An antibody Fv against a bacterial acyl carrier protein

The target is a bacterial acyl carrier protein, a small protein of the kind that holds growing acyl chains during biosynthesis. The site combines a helical surface with a neighbouring loop rich in acidic and hydrophobic residues. All structures and binding effects described here are computed predictions, and none is an experimental result.

Target sequence: MQEKLLDIINSIKRNKFEDQFLELKPEQQLREDLNFDSFDLAELTVKIEEEFGVDIFEDGLVNSVHEIYAKL

Starting Fv: VH: QVQLVQSGAEVKKPGASVKVSCKASGYILKSYTIHWVRQAPGQGLEWIGKIKQDDGETHFNQKFEDRATLTVDRSTSTVYMELSSLRSEDTAVYYCAKNRHASLDYWGQGTTVTVSS VL: DIQMTQSPSSLSASVGDRVTITCRTSGNIGEVLAWYQQKPGKAPKLLIYNAIVLEDAVPSRFSGSGSGTDYTLTISSLQPEDFATYYCQHQTEYSLTFGGGTKVEIK

Structure prediction before any mutation:
């Protein structure tokens, strides 16, 4: 689960030509810490749906890595 | 392709109940949410409530909380909306719609409910 | 609950015009906002979600912008098929709210 989420996030970072993470910390914020914008969150939705079969953003704003895990 | 097909038009008298179905097909996700939205003639869109397909959890617009019931039949992928104690102002087109990323990406064709006094 | 105010409520425009529609919210909604197009007798159609992201098969003349409490739908060059009513929408875990709608009519 954590390794698969890390791979997804790093895939988005690679497509943006940004540095990749060795690990994710629960407190990291998607916008402020991961530097994700609304396009990145839309891509994250697609990749998480493909891997885990869930829509983590169905209820609206998810702000942190911890909150992603709570939806998985 | 996701498709939502609703039951046909209904004509009711004040005080009656109506039950509208919404059958989902082409759906792959293990868990999804269906919303119900209505539109009175010449008016805007009004949210009624939502139901999660997998566990049946519901949330309602406070306006409808005491009269609306949402249920799901998982074996047929069908959601039902029942509205009781009908009034003339409940005359509207009723839509079901599928949630994705805090938006409604697929909509049923609509079901006209007419409540005549 | 978040209140959604669309403006204008209606407008008249010609084919080829640039059209802007605004949605103002009573509090910061974090770009959790969608735009819909509805033609008479039809269900609404999702155009934009997450304030700026175009839904599949939506023409590129549609765009969304905004943040915080102010959001805009823009049609860069109005086409005959774009005469419709447009709605913004926001939701939380417990609620979903639509704007009052903007009717775009042919001039």
């Amino acid at each position: 689960m954590q390794e698969k989420l890390l791979d997804i996030i790093n895939s988005i970072k690679r497509n943006k030509f940004e540095d990749q993470f060795l690990e994710l910390k629960p407190e990291q914020q998607l916008r402020e810490d991961l530097n994700f914008d609304s396009f990145d969150l839309a891509e994250l939705t697609v990749k998480i749906e493909e891997e885990f079969g869930v829509d983590i953003f169905e209820d609206g704003l998810v702000n942190s890595v911890h909150e992603i895990y709570a939806k998985l | 392709q996701v498709q939502l097909v609703q039951s046909g038009a209904e004509v009711k008298k004040p005080g009656a109940s109506v039950k509208v179905s919404c059958k989902a097909s082409g759906y792959i996700l293990k868990s999804y949410t269906i919303h119900w939205v209505r539109q009175a003639p010449g008016q805007g869109l009004e949210w009624i409530g939502k139901i999660k397909q997998d566990d049946g959890e519901t949330h309602f617009n406070q306006k409808f909380e005491d009269r609306a019931t949402l249920t799901v039949d998982r074996s047929t992928s069908t959601v039902y909306m029942e509205l009781s104690s009908l009034r003339s102002e409940d005359t509207a087109v009723y839509y079901c719609a599928k949630n994705r990323h805090a938006s409604l990406d697929y909509w049923g064709q609509g079901t006209t409910v007419t409540v005549s006094s | 609950d978040i209140q959604m105010t669309q403006s204008p409520s209606s407008l008249s425009a010609s084919v080829g015009d640039r059209v802007t529609i605004t949605c103002r919210t009573s509090g910061n909604i974090g770009e959790v906002l969608a735009w819909y197009q509805q033609k008479p007798g039809k269900a609404p159609k999702l155009l934009i979600y997450n304030a700026i992201v175009l839904e599949d098969a939506v023409p590129s003349r549609f765009s969304g912008s905004g943040s915080g409490t102010d959001y805009t739908l823009t049609i860069s060059s109005l086409q005959p098929e774009d005469f419709a009513t447009y709605y913004c929408q926001h939701q939380t875990e417990y609620s979903l709210t639509f704007g009052g709608g903007t009717k775009v009519e042919i001039k």

HC and LC mark the binder's heavy and light chains, each numbered sequentially. At the start, HC Arg100 and HC His101 of CDR-H3 meet target Glu49 and Thr45, while HC Lys50 and HC Lys52 pair with Asp59 and Glu58 in the target's loop. The light chain covers target Ser38, Phe39 and Ala42. Each mutant is made from, and compared with, the running best, initially this design.

With HC p.His101Ile, predicted binding is much weaker. The histidine packs against target Leu41, Thr45 and Phe57 and hydrogen-bonds to Thr45. Isoleucine keeps a backbone hydrogen bond to target Asp55 but loses Leu41 and the Thr45 bond, and LC Asn50 lets go of target Ser38. A short, branched side chain may fit poorly here.

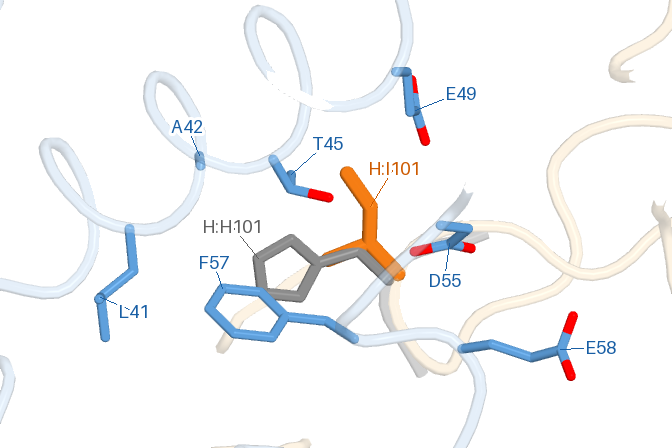
HC p.His101Ile near target Leu41, Thr45 and Phe57, with the old side chain gray, the new one orange and target residues blue. Dashes in these pictures mark polar contacts in a single prediction; only those that persist from model to model count as bonds in the text.

HC p.Arg100Ile is far less likely to bind, by the model. Isoleucine cannot replace arginine's salt bridge to target Glu49, and no reliable complex is predicted, suggesting that this charge pair helps anchor the antibody.

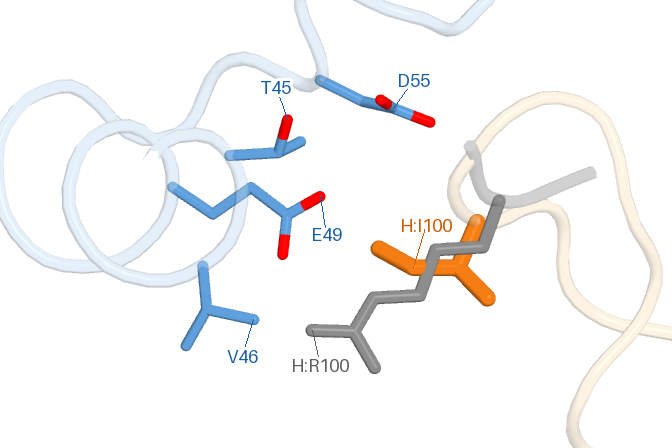
HC p.Arg100Ile beside target Val46 and Glu49.

For HC p.His101Ile + HC p.Ala102Arg + LC p.Tyr49Met + LC p.Gln91Arg, predicted binding falls sharply. Besides histidine's contacts, the substitutions touch HC Ala102, backbone-bonded to target Phe57, framework LC Tyr49, resting on target Ala42, and LC Gln91 at the loop's edge. The model finds no convincing arrangement, and the isoleucine is already costly alone, so the others cannot be judged.

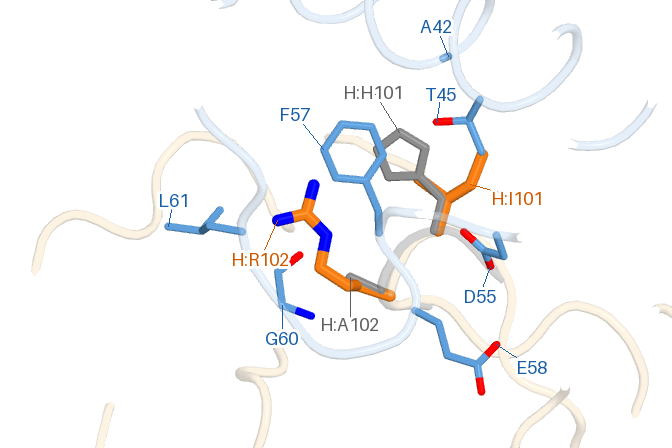
HC p.His101Ile + HC p.Ala102Arg near target Thr45, Phe57 and Gly60.

HC p.His101Met gives much weaker predicted binding. Methionine cannot reproduce histidine's hydrogen bond to target Thr45, which may matter in this background, but the docking is too uncertain to show new contacts.

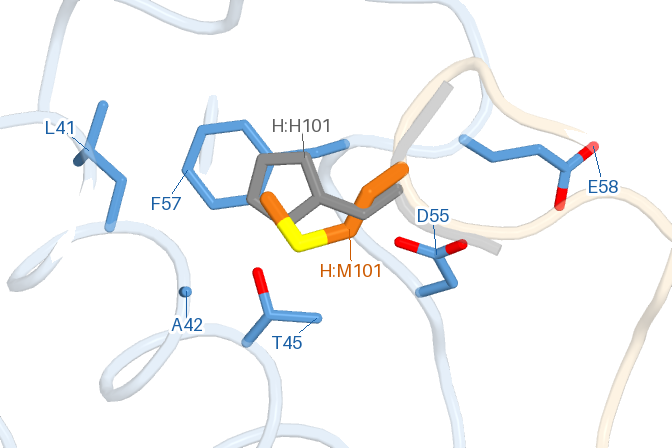
HC p.His101Met among target Leu41, Thr45 and Phe57.

The mutant HC p.Ser31Met + LC p.Ile52Val + LC p.Val53Leu + LC p.Thr92His is much less likely to bind, by the model. Both CDR-L2 residues, LC Ile52 and LC Val53, originally lean on target Phe39, while the other positions make little contact. Reshaping both together might spoil the fit, though without a trustworthy structure the cause stays open.

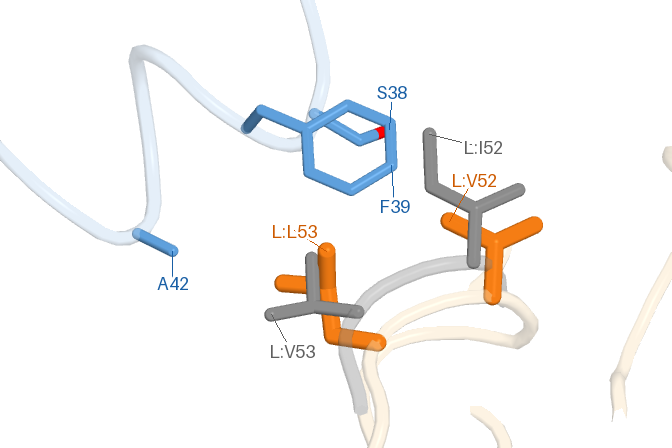
LC p.Val53Leu + LC p.Ile52Val facing target Ser38, Phe39 and Ala42.

Predicted binding for HC p.Ser31Phe + HC p.Lys50Arg + HC p.Arg100Glu + LC p.Thr92His is far weaker, with no settled placement. HC Arg50 retains the charge that paired with target Asp59, but HC Glu100 puts an acid where arginine met target Glu49. Repulsion is plausible, although this combination does not isolate it.

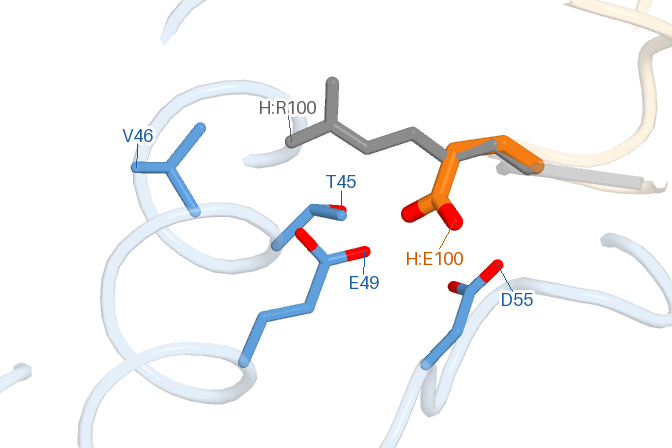
HC p.Arg100Glu near target Glu49, with the mutant laid onto the earlier design's pose.

HC p.Ala102Leu makes predicted binding stronger. Alanine offered a backbone hydrogen bond to target Phe57; leucine instead packs against Phe57, Gly60 and Leu61. Nearby, HC Lys52 switches from target Glu58 to Asp59, HC Lys50 loses its salt bridge, and HC Asn99 loses its bond to the Glu58 backbone. Covering the hydrophobic patch apparently outweighs these losses, and this mutant becomes the running best.

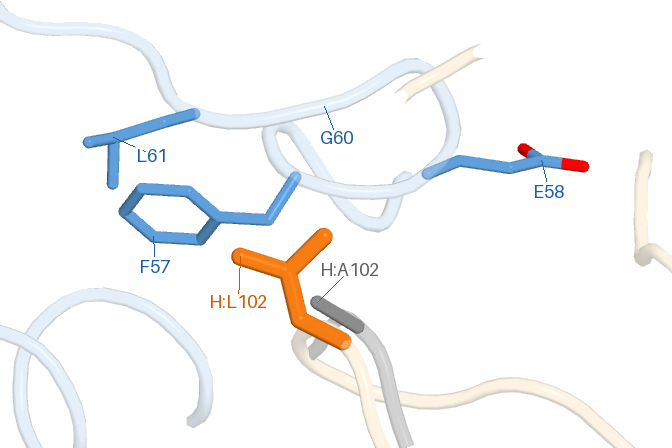
HC p.Ala102Leu against target Phe57, Gly60 and Leu61.

LC p.Glu93Ile is less likely to bind, by the model. Both side chains at this CDR-L3 position pack against target Asp59, so the contacts do not explain the decline. Removing an acid from beside another acid is not automatically helpful.

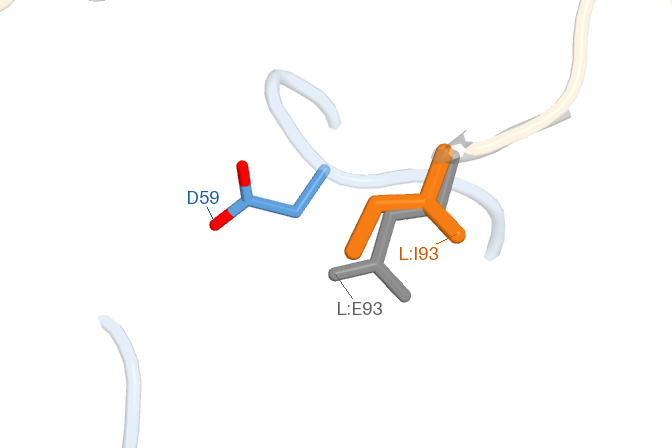
LC p.Glu93Ile next to target Asp59.

Now in the HC Leu102 background, HC p.His101Ile yields weaker predicted binding. Isoleucine again gives up target Leu41 and the hydrogen bond to Thr45, and LC Asn50 stops packing on target Ser38. The penalty is milder than before, perhaps because the leucine steadies CDR-H3.

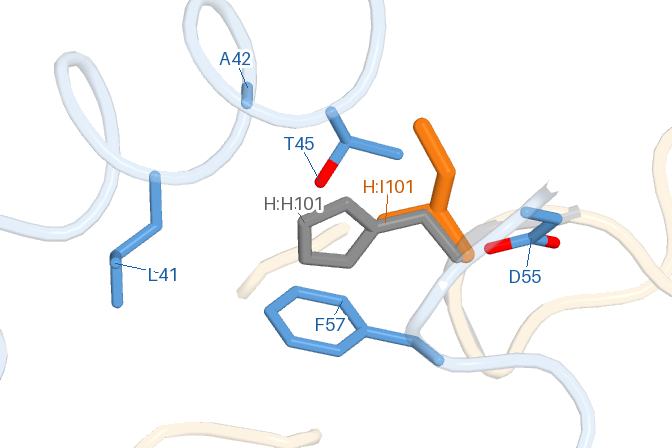
HC p.His101Ile near target Leu41, Thr45 and Asp55.

LC p.Glu31Ser weakens predicted binding greatly. This CDR-L1 glutamate forms a salt bridge with target Arg31 and a hydrogen bond with target Ser38, whereas the short, neutral serine only grazes Ser38. HC His101 also slips off target Leu41 and Phe57, and LC Asn50 loses its Ser38 packing, so the glutamate probably helps seat both chains.

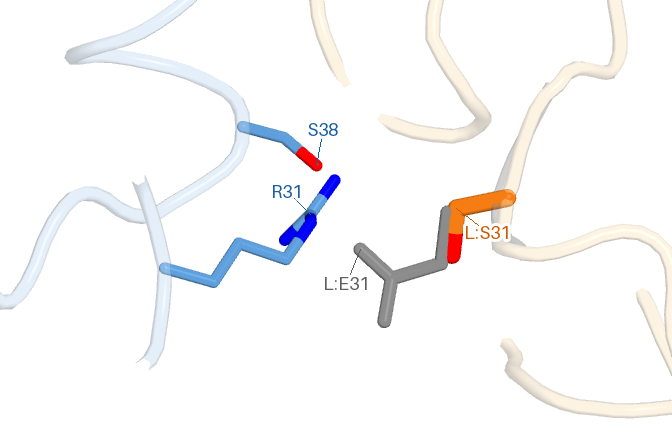
LC p.Glu31Ser opposite target Arg31 and Ser38.

By the model, HC p.Asn99Ser + HC p.Leu102Arg + LC p.Ile52Thr + LC p.Glu93Tyr is far less likely to bind. Polar side chains replace the leucine on target Phe57 and the isoleucine on target Phe39, and the other substitutions border the acidic loop. Lost hydrophobic packing is a reasonable guess, but no dependable complex emerges to confirm it.

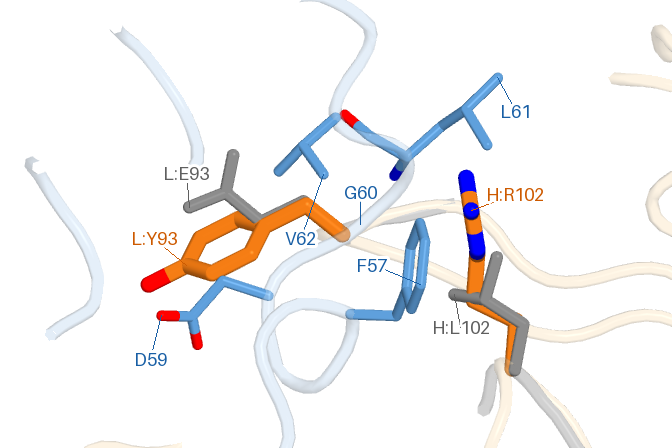
HC p.Leu102Arg + LC p.Glu93Tyr near target Phe57, Asp59 and Leu61, with the mutant laid onto the earlier design's pose.

Made on the current running best, HC p.Arg100Ile has much weaker predicted binding. Arginine here both packs and pairs with target Glu49, and without it the model again cannot place the antibody with confidence. The added leucine does not compensate.

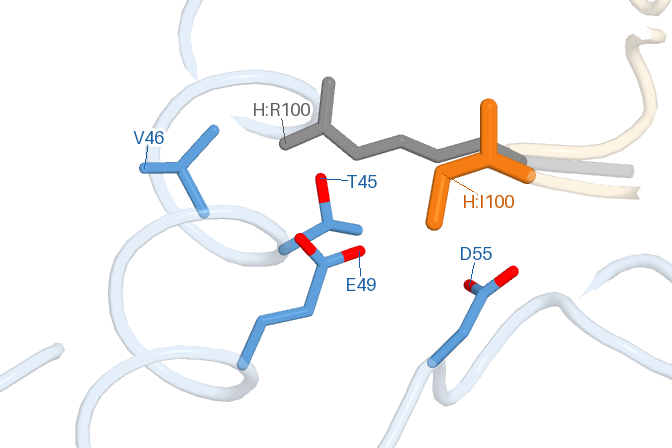
HC p.Arg100Ile near target Thr45, Val46 and Glu49.

With LC p.Ile52Val alone, the design is more likely to bind, by the model. Valine keeps isoleucine's packing on target Phe39 and drops that on Ser38. A smaller side chain may sit more comfortably, though the contacts show no clear reason. This mutant is the new running best.

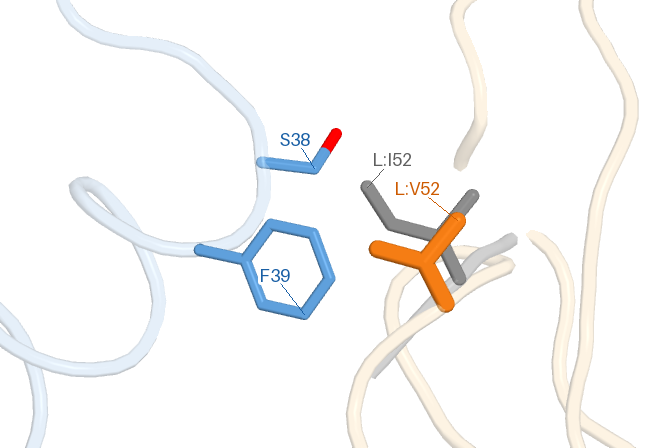
LC p.Ile52Val beside target Ser38 and Phe39.

HC p.Asp54Ser + HC p.His101Met + LC p.Glu55Gln + LC p.Thr92Asp leaves predicted binding essentially unchanged. Only the methionine steadily touches the target, trading histidine's Thr45 hydrogen bond for added packing on Ala42 while retaining Leu41, Thr45 and Phe57. That bond therefore seems dispensable in this setting. The running best stays as it is.

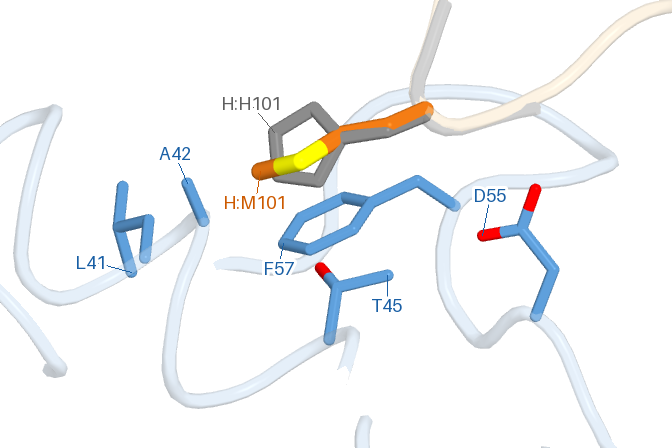
HC p.His101Met among target Leu41, Ala42, Thr45 and Phe57.

For HC p.His101Phe, predicted binding is weaker. Phenylalanine loses the bond to target Thr45 and reaches the same residues as methionine, so contacts alone do not account for the difference. Its larger, rigid ring may adapt less well.

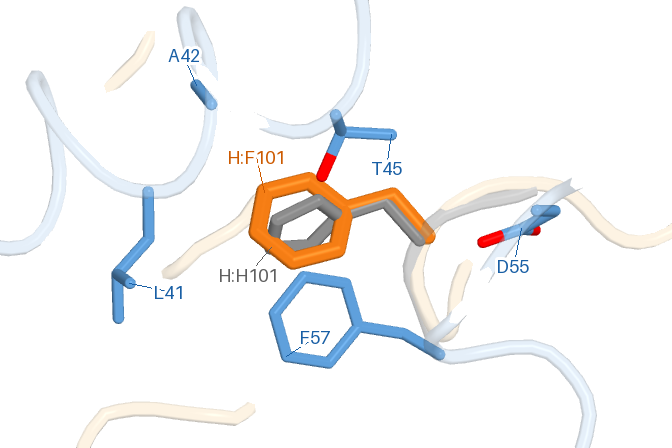
HC p.His101Phe among target Leu41, Ala42, Thr45 and Phe57.

LC p.Gly30Phe is about as likely to bind as the running best, by the model. Glycine merely brushes target Arg31, while phenylalanine packs on target Leu61, and HC Lys30 gains a backbone hydrogen bond to target Gly53. These additions bring no clear benefit and are not carried forward.

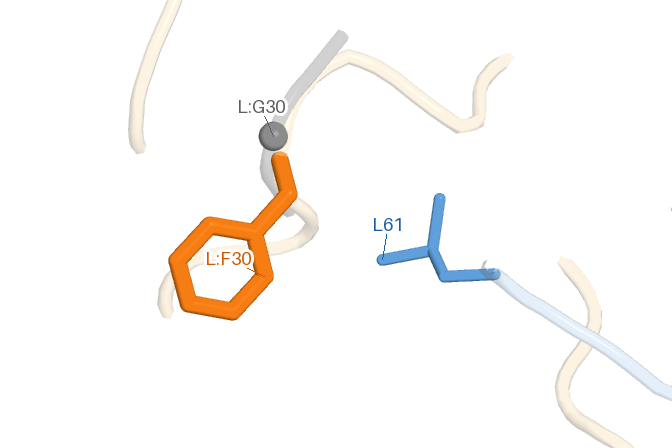
LC p.Gly30Phe beside target Leu61.

Predicted binding is stronger with HC p.Gln53Ser + HC p.His101Met + LC p.Asn50Gln + LC p.Gln91Ile. Methionine preserves histidine's packing and its backbone bond to target Asp55. LC Gln50 hydrogen-bonds to target Ser38, where asparagine packed and bonded to the backbone, and HC Leu102 loses target Leu61. The other substitutions make no lasting contact. None can be credited individually, and all are carried forward.

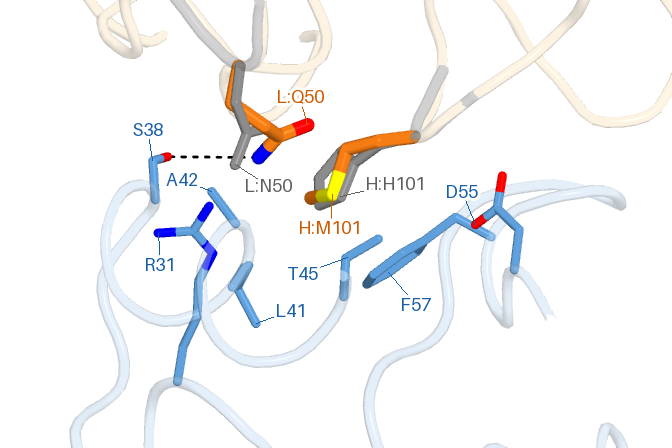
HC p.His101Met + LC p.Asn50Gln near target Ser38, Leu41, Thr45 and Phe57.

The best design overall is thus HC p.Gln53Ser + HC p.His101Met + HC p.Ala102Leu + LC p.Asn50Gln + LC p.Ile52Val + LC p.Gln91Ile. Its predicted binding is much stronger than the starting design's, and its interface is confidently modelled.

Final Fv: VH: QVQLVQSGAEVKKPGASVKVSCKASGYILKSYTIHWVRQAPGQGLEWIGKIKSDDGETHFNQKFEDRATLTVDRSTSTVYMELSSLRSEDTAVYYCAKNRMLSLDYWGQGTTVTVSS VL: DIQMTQSPSSLSASVGDRVTITCRTSGNIGEVLAWYQQKPGKAPKLLIYQAVVLEDAVPSRFSGSGSGTDYTLTISSLQPEDFATYYCQHITEYSLTFGGGTKVEIK

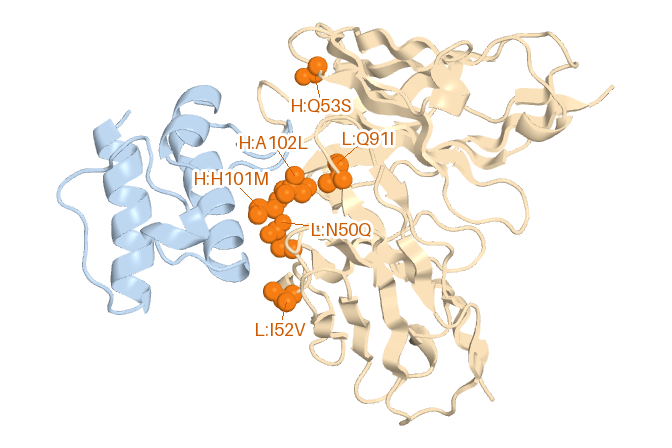
The whole final complex, with the target pale blue, the binder pale orange and side chains that differ from the start as orange spheres.

Against this target, the predictions favor a charge pair beside hydrophobic packing in CDR-H3: HC Arg100 for target Glu49 and HC Leu102 for target Phe57 and Gly60. Between them, HC position 101 needs to reach target Leu41, Thr45 and Phe57. Histidine serves, methionine works only in the later combinations, and isoleucine and phenylalanine are disfavored.

In the light chain, they favor LC Glu31, which in the final model bonds to target Ser38 although its Arg31 salt bridge is no longer seen, and the small hydrophobic LC Val52 on target Phe39. The final model also has LC Gln50 at target Ser38, LC Tyr49 and LC Val53 on target Ala42, and polar partners for the acidic loop, with HC Ser31 and HC Thr33 at target Glu58 and HC Lys52 at target Asp59. The predictions argue against removing the charge of HC Arg100 or LC Glu31, putting isoleucine at LC position 93, or assuming that extra contacts mean a better design.